Target, an (S)-ureidoglycine aminohydrolase cupin domain-containing protein: MVKATVMSDATTADPGKHILKSTSTTPGQTEVSQGLWGGNGLRTGIWEVTPGTFTSTRDGYNEICQILSGTATITESNGNSFDIGPGSLFVTPAGWEGTWTIHTTLRKMWVVQDISGAVD

Starting antibody Fv: VH: QVQLVQSGAEVKKPGASVKVSCKASGYTFKYSYMNWMRQAPGQGLEWMGWISREDGKPTYADKFQGRVTFTLDTSISTAYMELSRLRSDDTAVYYCARARNYQDHGFVGIDIWGQGTLVTVSS VL: DVVMTQSPLSLPVTLGQPASISCRSSQSVLSGLGNNLLHWYLQKPGQSPQLLIYLASYRASGVPDRFSGSGSGTDFTLKISRVEAEDVGVYYCMQSLQLPLTFGQGTKLEIK

A model of the two together, with the target as the first chain:
Amino acid sequence: MVKATVMSDATTADPGKHILKSTSTTPGQTEVSQGLWGGNGLRTGIWEVTPGTFTSTRDGYNEICQILSGTATITESNGNSFDIGPGSLFVTPAGWEGTWTIHTTLRKMWVVQDISGAVD
Amino acid sequence: QVQLVQSGAEVKKPGASVKVSCKASGYTFKYSYMNWMRQAPGQGLEWMGWISREDGKPTYADKFQGRVTFTLDTSISTAYMELSRLRSDDTAVYYCARARNYQDHGFVGIDIWGQGTLVTVSS
Amino acid sequence: DVVMTQSPLSLPVTLGQPASISCRSSQSVLSGLGNNLLHWYLQKPGQSPQLLIYLASYRASGVPDRFSGSGSGTDFTLKISRVEAEDVGVYYCMQSLQLPLTFGQGTKLEIK
């Protein structure tokens, strides 16, 4: 039987135990990820990270996300930058590379779409 | 779409070497690994190792260390596997296959496989 | 090395009936980020393996929803709710937490 999956308050839900962030350039930065649902090349969940800087890539997948809490500056590989905070909705498409600088502990909801083999 | 196209079947004598090519077409991912597996007739799958597309560094399964070499030619999007000092029990179908790393969301594993290359080693 | 043990190794199934395949690992495949690095593949007769389920429970693109995966740590299950003729082949589990990557022995599913 197909059933809905719900997280009643993604902003305050317990995301699990933080671990050290391996891609961080800031000593002591931690993260946690909690998947909610997936199928047919899609996955969704929440993610939380403490202040610091890390490099991020989107190799073979798109990511749609909305910031639930916290603030950051995104710097793209071409040098362009923009700020994000609660309510920000944005897409980092496949092939994207950038750096996140987290200013206050940040939580996002995320959707990952596998585009195996697709190129735009 | 991404495709992995391998070179054709080969027949070799014991003691020879074989070099199998694997050409990627479509989108090639910077943070991926090209894996090599083999499957002896009627048997299961065996991982031989992988080569990082980011830095070209290979990792070999211990069983093949010293006999296998993985290389990349990024100018033509082609990976190579060379197995030396062939024995009759090296007769197998050899597969290349892509593994992807969803950096912030964990390793996804092997998702795209080549069609396979039969290597027959007989005296 | 992490040893992957499948059961059963041979699985004859009546068309339209459910099927279940077990995979056990000799040590946990749960990553530090909370993902089970356990994947399922189907190799249809004469074909290369194809990914069915990744990270224990997520269906790969294009895989019918009659396939489902479950489990955590060391014990995993692949289920087919209603077996169809196109499901014939050998099913493998594979772990990607530690090198070398290791496969189960395979489970041959066939219609009886």

The site spans strands and loops of the target. It mixes charged residues (R43, R58, D59, E63, D114) with small polar ones (T23, S56, T57, S116) and hydrophobic or aromatic ones (I19, V32, Y61, W110).

Binder residues are labelled heavy or light and numbered sequentially along each chain. All structures and binding effects here come from computer prediction, not from experiment. The starting design, our first lead, cannot be placed reliably on the target.

## Step 1: Heavy 32 and 103

What happens with heavy S32->R in CDR-H1 and heavy Q103->R in CDR-H3?

Prediction: Computed binding goes down. Neither design has a reliable pose, so contacts cannot explain why. The starting design remains the current lead.

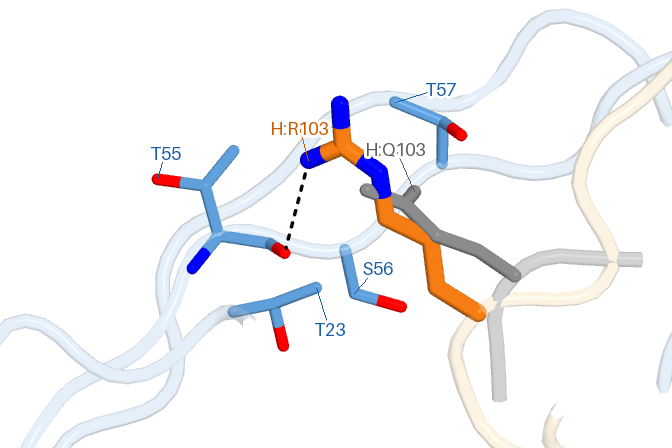
Heavy Q103->R, with the old side chain gray, the new one orange, and target T23, T55, S56 and T57 blue. Each close-up shows one of several predicted models, with close polar atoms joined by dashes; only those that persist from model to model count as bonds in the text.

## Step 2: Heavy 103

What does heavy Q103->R do alone?

Prediction: The modelled interaction gets stronger, and the change is kept. A defined pose emerges, with the long arginine resting against target T23 and hydrogen-bonding to target T55. This suggests that heavy S32->R was the liability in step 1.

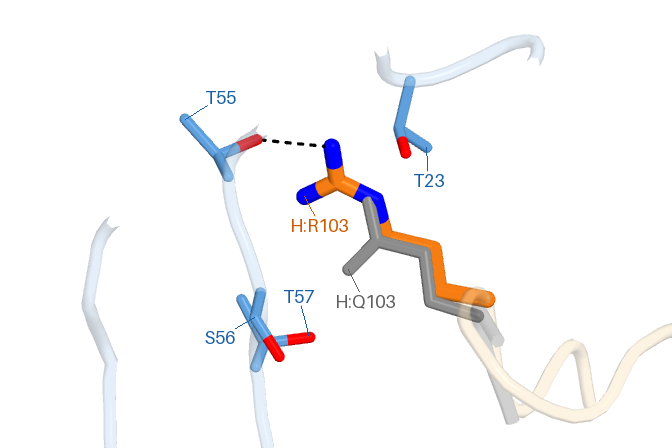
Heavy Q103->R beside target T23, T55, S56 and T57.

## Step 3: Heavy 100 and 107

How do heavy R100->P and F107->Y, both in CDR-H3, fare?

Prediction: They bring a predicted gain and carry forward. Proline gives up arginine's salt bridge to target D114 and hydrogen bonds to target D59, G60 and S116. Tyrosine packs against and hydrogen-bonds to target R43, where phenylalanine had no lasting contact. Heavy Y27 also engages target D59 and G60. The added hydroxyl plausibly helps, but neither change is isolated.

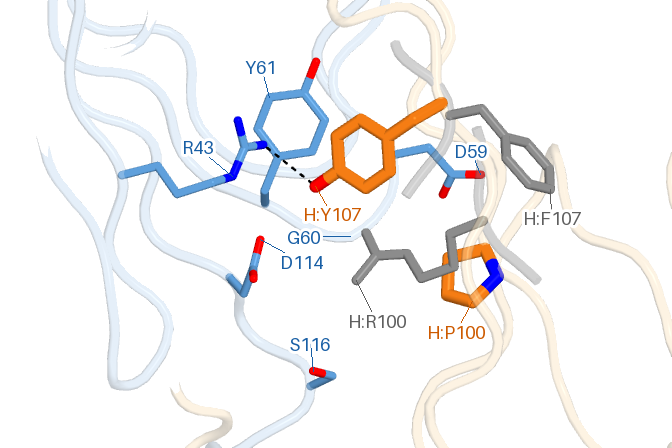
Heavy R100->P and F107->Y with target R43, D59, G60, D114 and S116.

## Step 4: Heavy 111

What if heavy D111->N removes a negative charge from CDR-H3?

Prediction: Computed binding drops sharply, so the current lead stays. Aspartate only grazes target S116, while asparagine lies against target A118 and V119. Other contacts form too, but heavy Y107 loses target R43 and light L33 loses target V32. The charge may help position the surrounding loops.

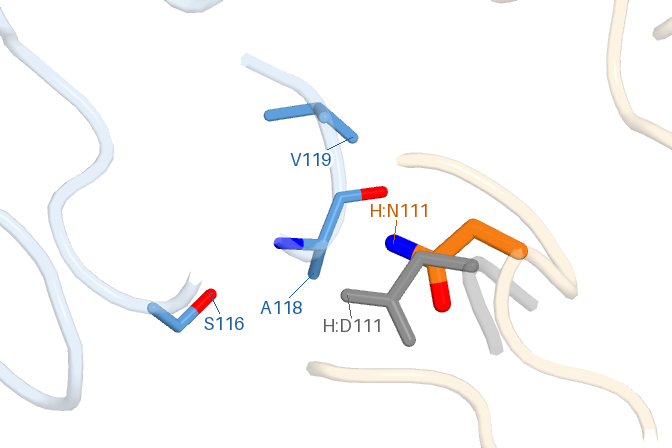
Heavy D111->N near target S116, A118 and V119.

## Step 5: Heavy 54 and 111

What follows when heavy E54->K in CDR-H2 accompanies heavy D111->N?

Prediction: A large predicted loss rules out the pair. Heavy E54 has no lasting target contact and heavy D111 only brushes target S116, yet the variant has no dependable pose. Step 4 suggests the asparagine could account for much of the loss.

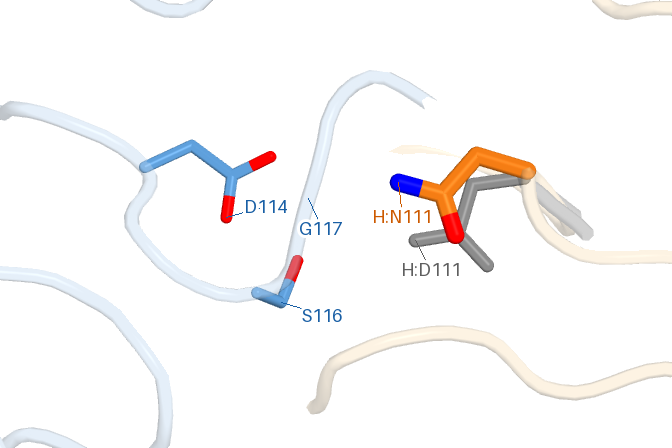
Heavy D111->N with target D114, S116 and G117.

## Step 6: Heavy 109 and light 101

What comes of heavy G109->L in CDR-H3 with light L101->F in CDR-L3?

Prediction: The modelled interaction gets much stronger, making this the current lead. Neither position steadily touches the target, before or after. Elsewhere, heavy Y31 meets target E97 and the backbones of heavy S32 and N101 hydrogen-bond to target D59, while heavy Y27 releases target D59 and G60. One or both larger side chains may reshape the loops from within.

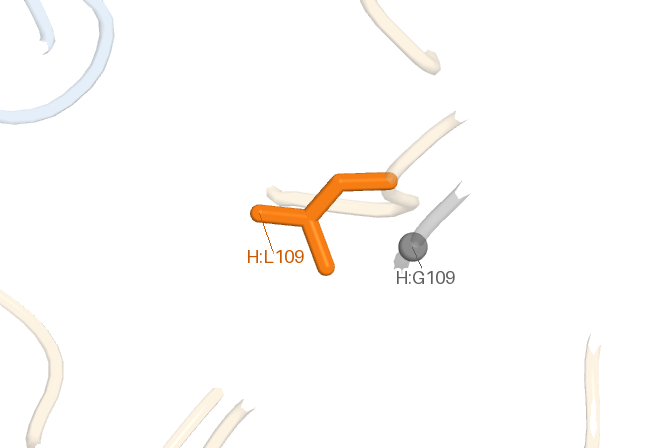
Heavy G109->L, with no target residue close enough to draw.

## Step 7: Heavy 104 and light 33

How does the design respond to heavy D104->K in CDR-H3 and light L33->K in CDR-L1?

Prediction: Computed binding falls steeply, and both are dropped. In the current lead, heavy D104 forms a salt bridge with target R58 and hydrogen-bonds to target S56 and the T57 backbone. Light L33 nestles against target I19, E31, V32 and S33. The variant has no reliable pose, perhaps through repulsion from target R58, disrupted leucine packing, or both.

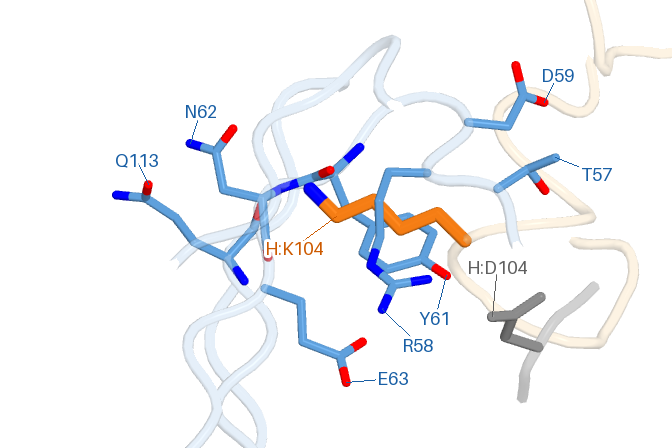
Heavy D104->K laid onto the earlier design's pose, near target T57, R58, D59 and E63.

## Step 8: Heavy 104 and light 61

What about heavy D104->Y with light S61->H in CDR-L2?

Prediction: The predicted loss is large, and neither is kept. The pose becomes uncertain. Light S61 only skims target N40, G41 and G117, so the likelier cause is that bulky, neutral tyrosine cannot replace aspartate's salt bridge.

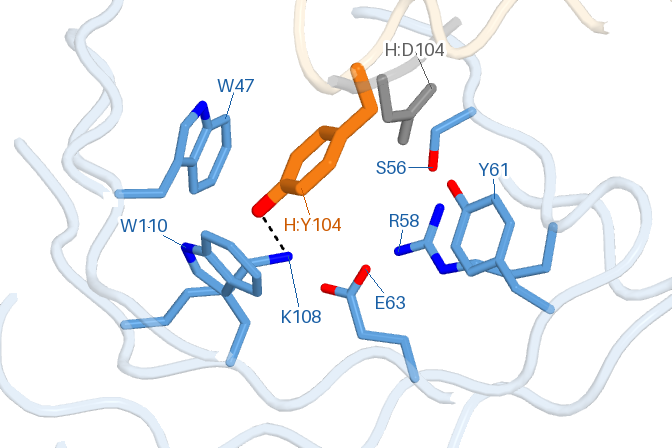
Heavy D104->Y among target S56, R58, Y61, E63 and W110.

## Step 9: Heavy 103 and 111

Where do heavy R103->G and D111->F take the design?

Prediction: The modelled interaction weakens, and the current lead stands. Glycine loses arginine's contact with target T23. Phenylalanine lies against target S116 and G117 but lacks the hydrogen bond that aspartate now makes to that serine. Heavy P100 gains contact with target D59, while heavy D104 loses its bond to target T57. Either change could be responsible.

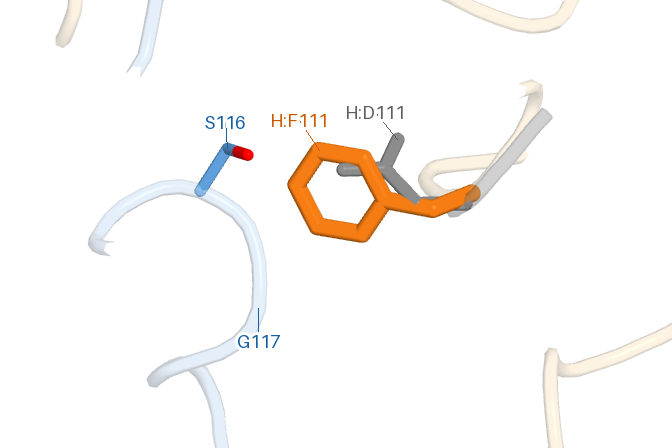
Heavy D111->F beside target S116 and G117.

## Step 10: Heavy 31 and 104

What is the effect of heavy Y31->N in CDR-H1 plus heavy D104->L?

Prediction: Computed binding goes far down, so both are discarded. No trustworthy pose remains. Asparagine is probably too small to reproduce tyrosine's packing across target T57, D59 and E97, and leucine cannot make aspartate's polar bonds. Both may contribute.

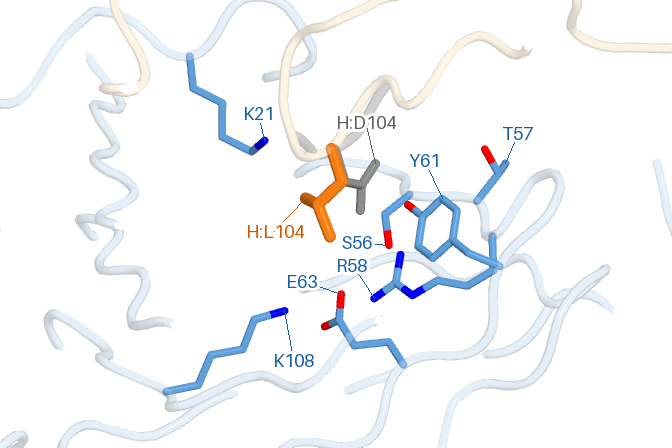
Heavy D104->L near target S56, T57 and R58.

## Step 11: Heavy 107

How does heavy Y107->R fare alone?

Prediction: It causes a large predicted loss, and tyrosine stays. The ring's packing and hydrogen bonding with target R43 give way to an uncertain pose. Placing arginine opposite arginine probably adds charge repulsion.

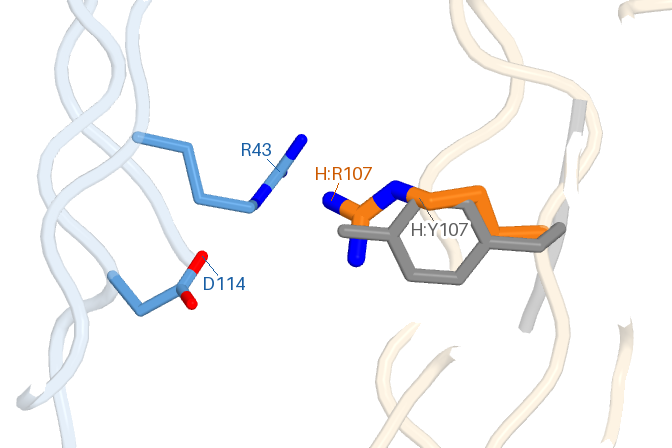
Heavy Y107->R with target R43 and D114.

## Step 12: Light 61

What does light S61->K do?

Prediction: Computed binding is essentially unchanged, and the current lead keeps serine. Lysine rests against target N40, which serine only grazes, while heavy D111 loses its packing against target S116. These small shifts may offset each other.

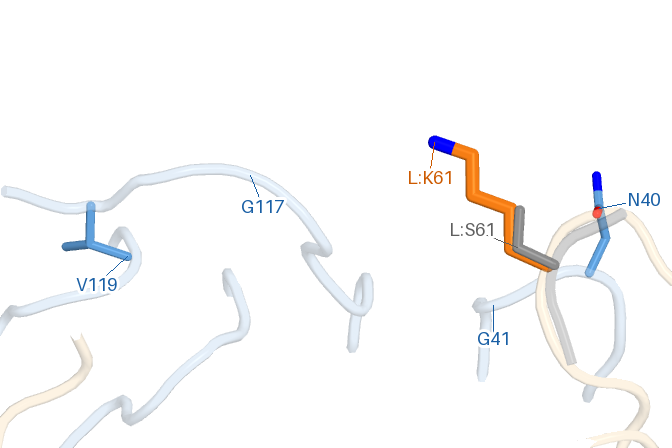
Light S61->K near target N40, G41, G117 and V119.

## Step 13: Heavy 104 and light 33

What if heavy D104->Y is paired with light L33->M?

Prediction: The modelled interaction gets far weaker, and the pair is set aside. The binder cannot be placed with confidence. Methionine preserves leucine's hydrophobic character, so suspicion again falls on losing the aspartate that pairs with target R58.

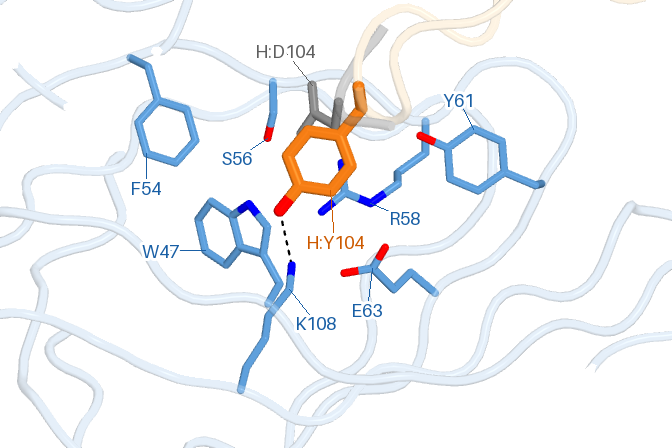
Heavy D104->Y among target F54, S56, R58, Y61 and E63.

## Step 14: Heavy 100 and 103

What results from heavy P100->Q and R103->Q together?

Prediction: Computed binding goes down, and neither carries forward. Where proline brushes target D59, heavy Q100 hydrogen-bonds to the target G60 backbone. Heavy Q103 still touches target T23 and adds bonds to target T57. However, heavy N101 and D104 lose their bonds to target D59 and T57 respectively, and heavy D111 loses packing against target S116. The new bonds apparently do not compensate.

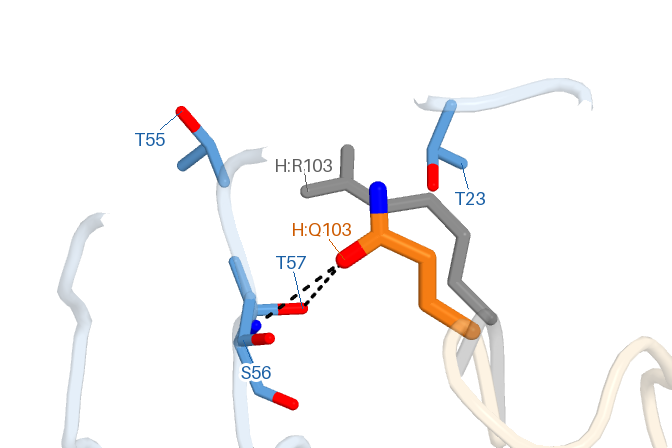
Heavy R103->Q beside target T23, T55, S56 and T57.

## What this target wants

The best design, from step 6, has far stronger predicted binding than the start and a confidently modelled interface. It carries heavy R100->P, Q103->R, F107->Y and G109->L, plus light L101->F.

Final sequence: VH: QVQLVQSGAEVKKPGASVKVSCKASGYTFKYSYMNWMRQAPGQGLEWMGWISREDGKPTYADKFQGRVTFTLDTSISTAYMELSRLRSDDTAVYYCARAPNYRDHGYVLIDIWGQGTLVTVSS VL: DVVMTQSPLSLPVTLGQPASISCRSSQSVLSGLGNNLLHWYLQKPGQSPQLLIYLASYRASGVPDRFSGSGSGTDFTLKISRVEAEDVGVYYCMQSLQLPFTFGQGTKLEIK

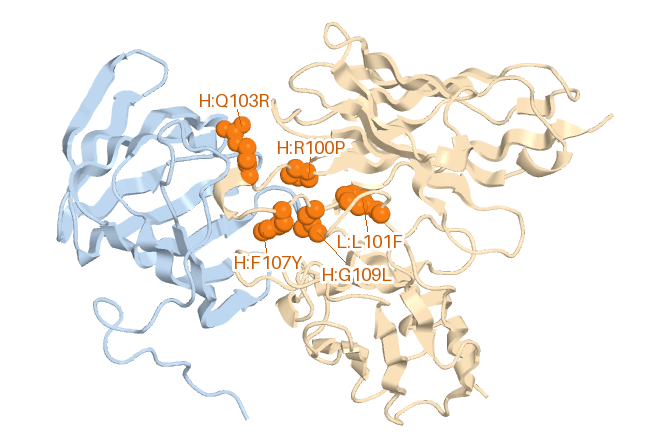
The whole final complex, with the target pale blue, the binder pale orange and side chains that differ from the start as orange spheres.

The predictions favor a CDR-H3 that complements the target's charges: aspartate at heavy 104 for target R58, and tyrosine at heavy 107 for target R43. Every replacement of heavy D104 accompanies a large predicted loss, though none is tested alone. They also favor arginine at heavy 103 by target T23 and aspartate at heavy 111 by target S116. The unvaried rings of heavy Y102 and H105 pack against target Y61 and hydrogen-bond to target D114 and E63 respectively.

Around this core, aromatic heavy Y31 covers target D59 and E97, hydrophobic light L33 meets target I19 and V32, and light Y54, L55 and Y58 flank target R43. Larger hydrophobic residues at heavy 109 and light 101 are favored as a pair, while light 61 tolerates lysine.

The predictions argue against positive charges facing target R43 or R58, arginine at heavy 32, neutralizing heavy D111, and adding contacts at the expense of those made by heavy D104 and Y107.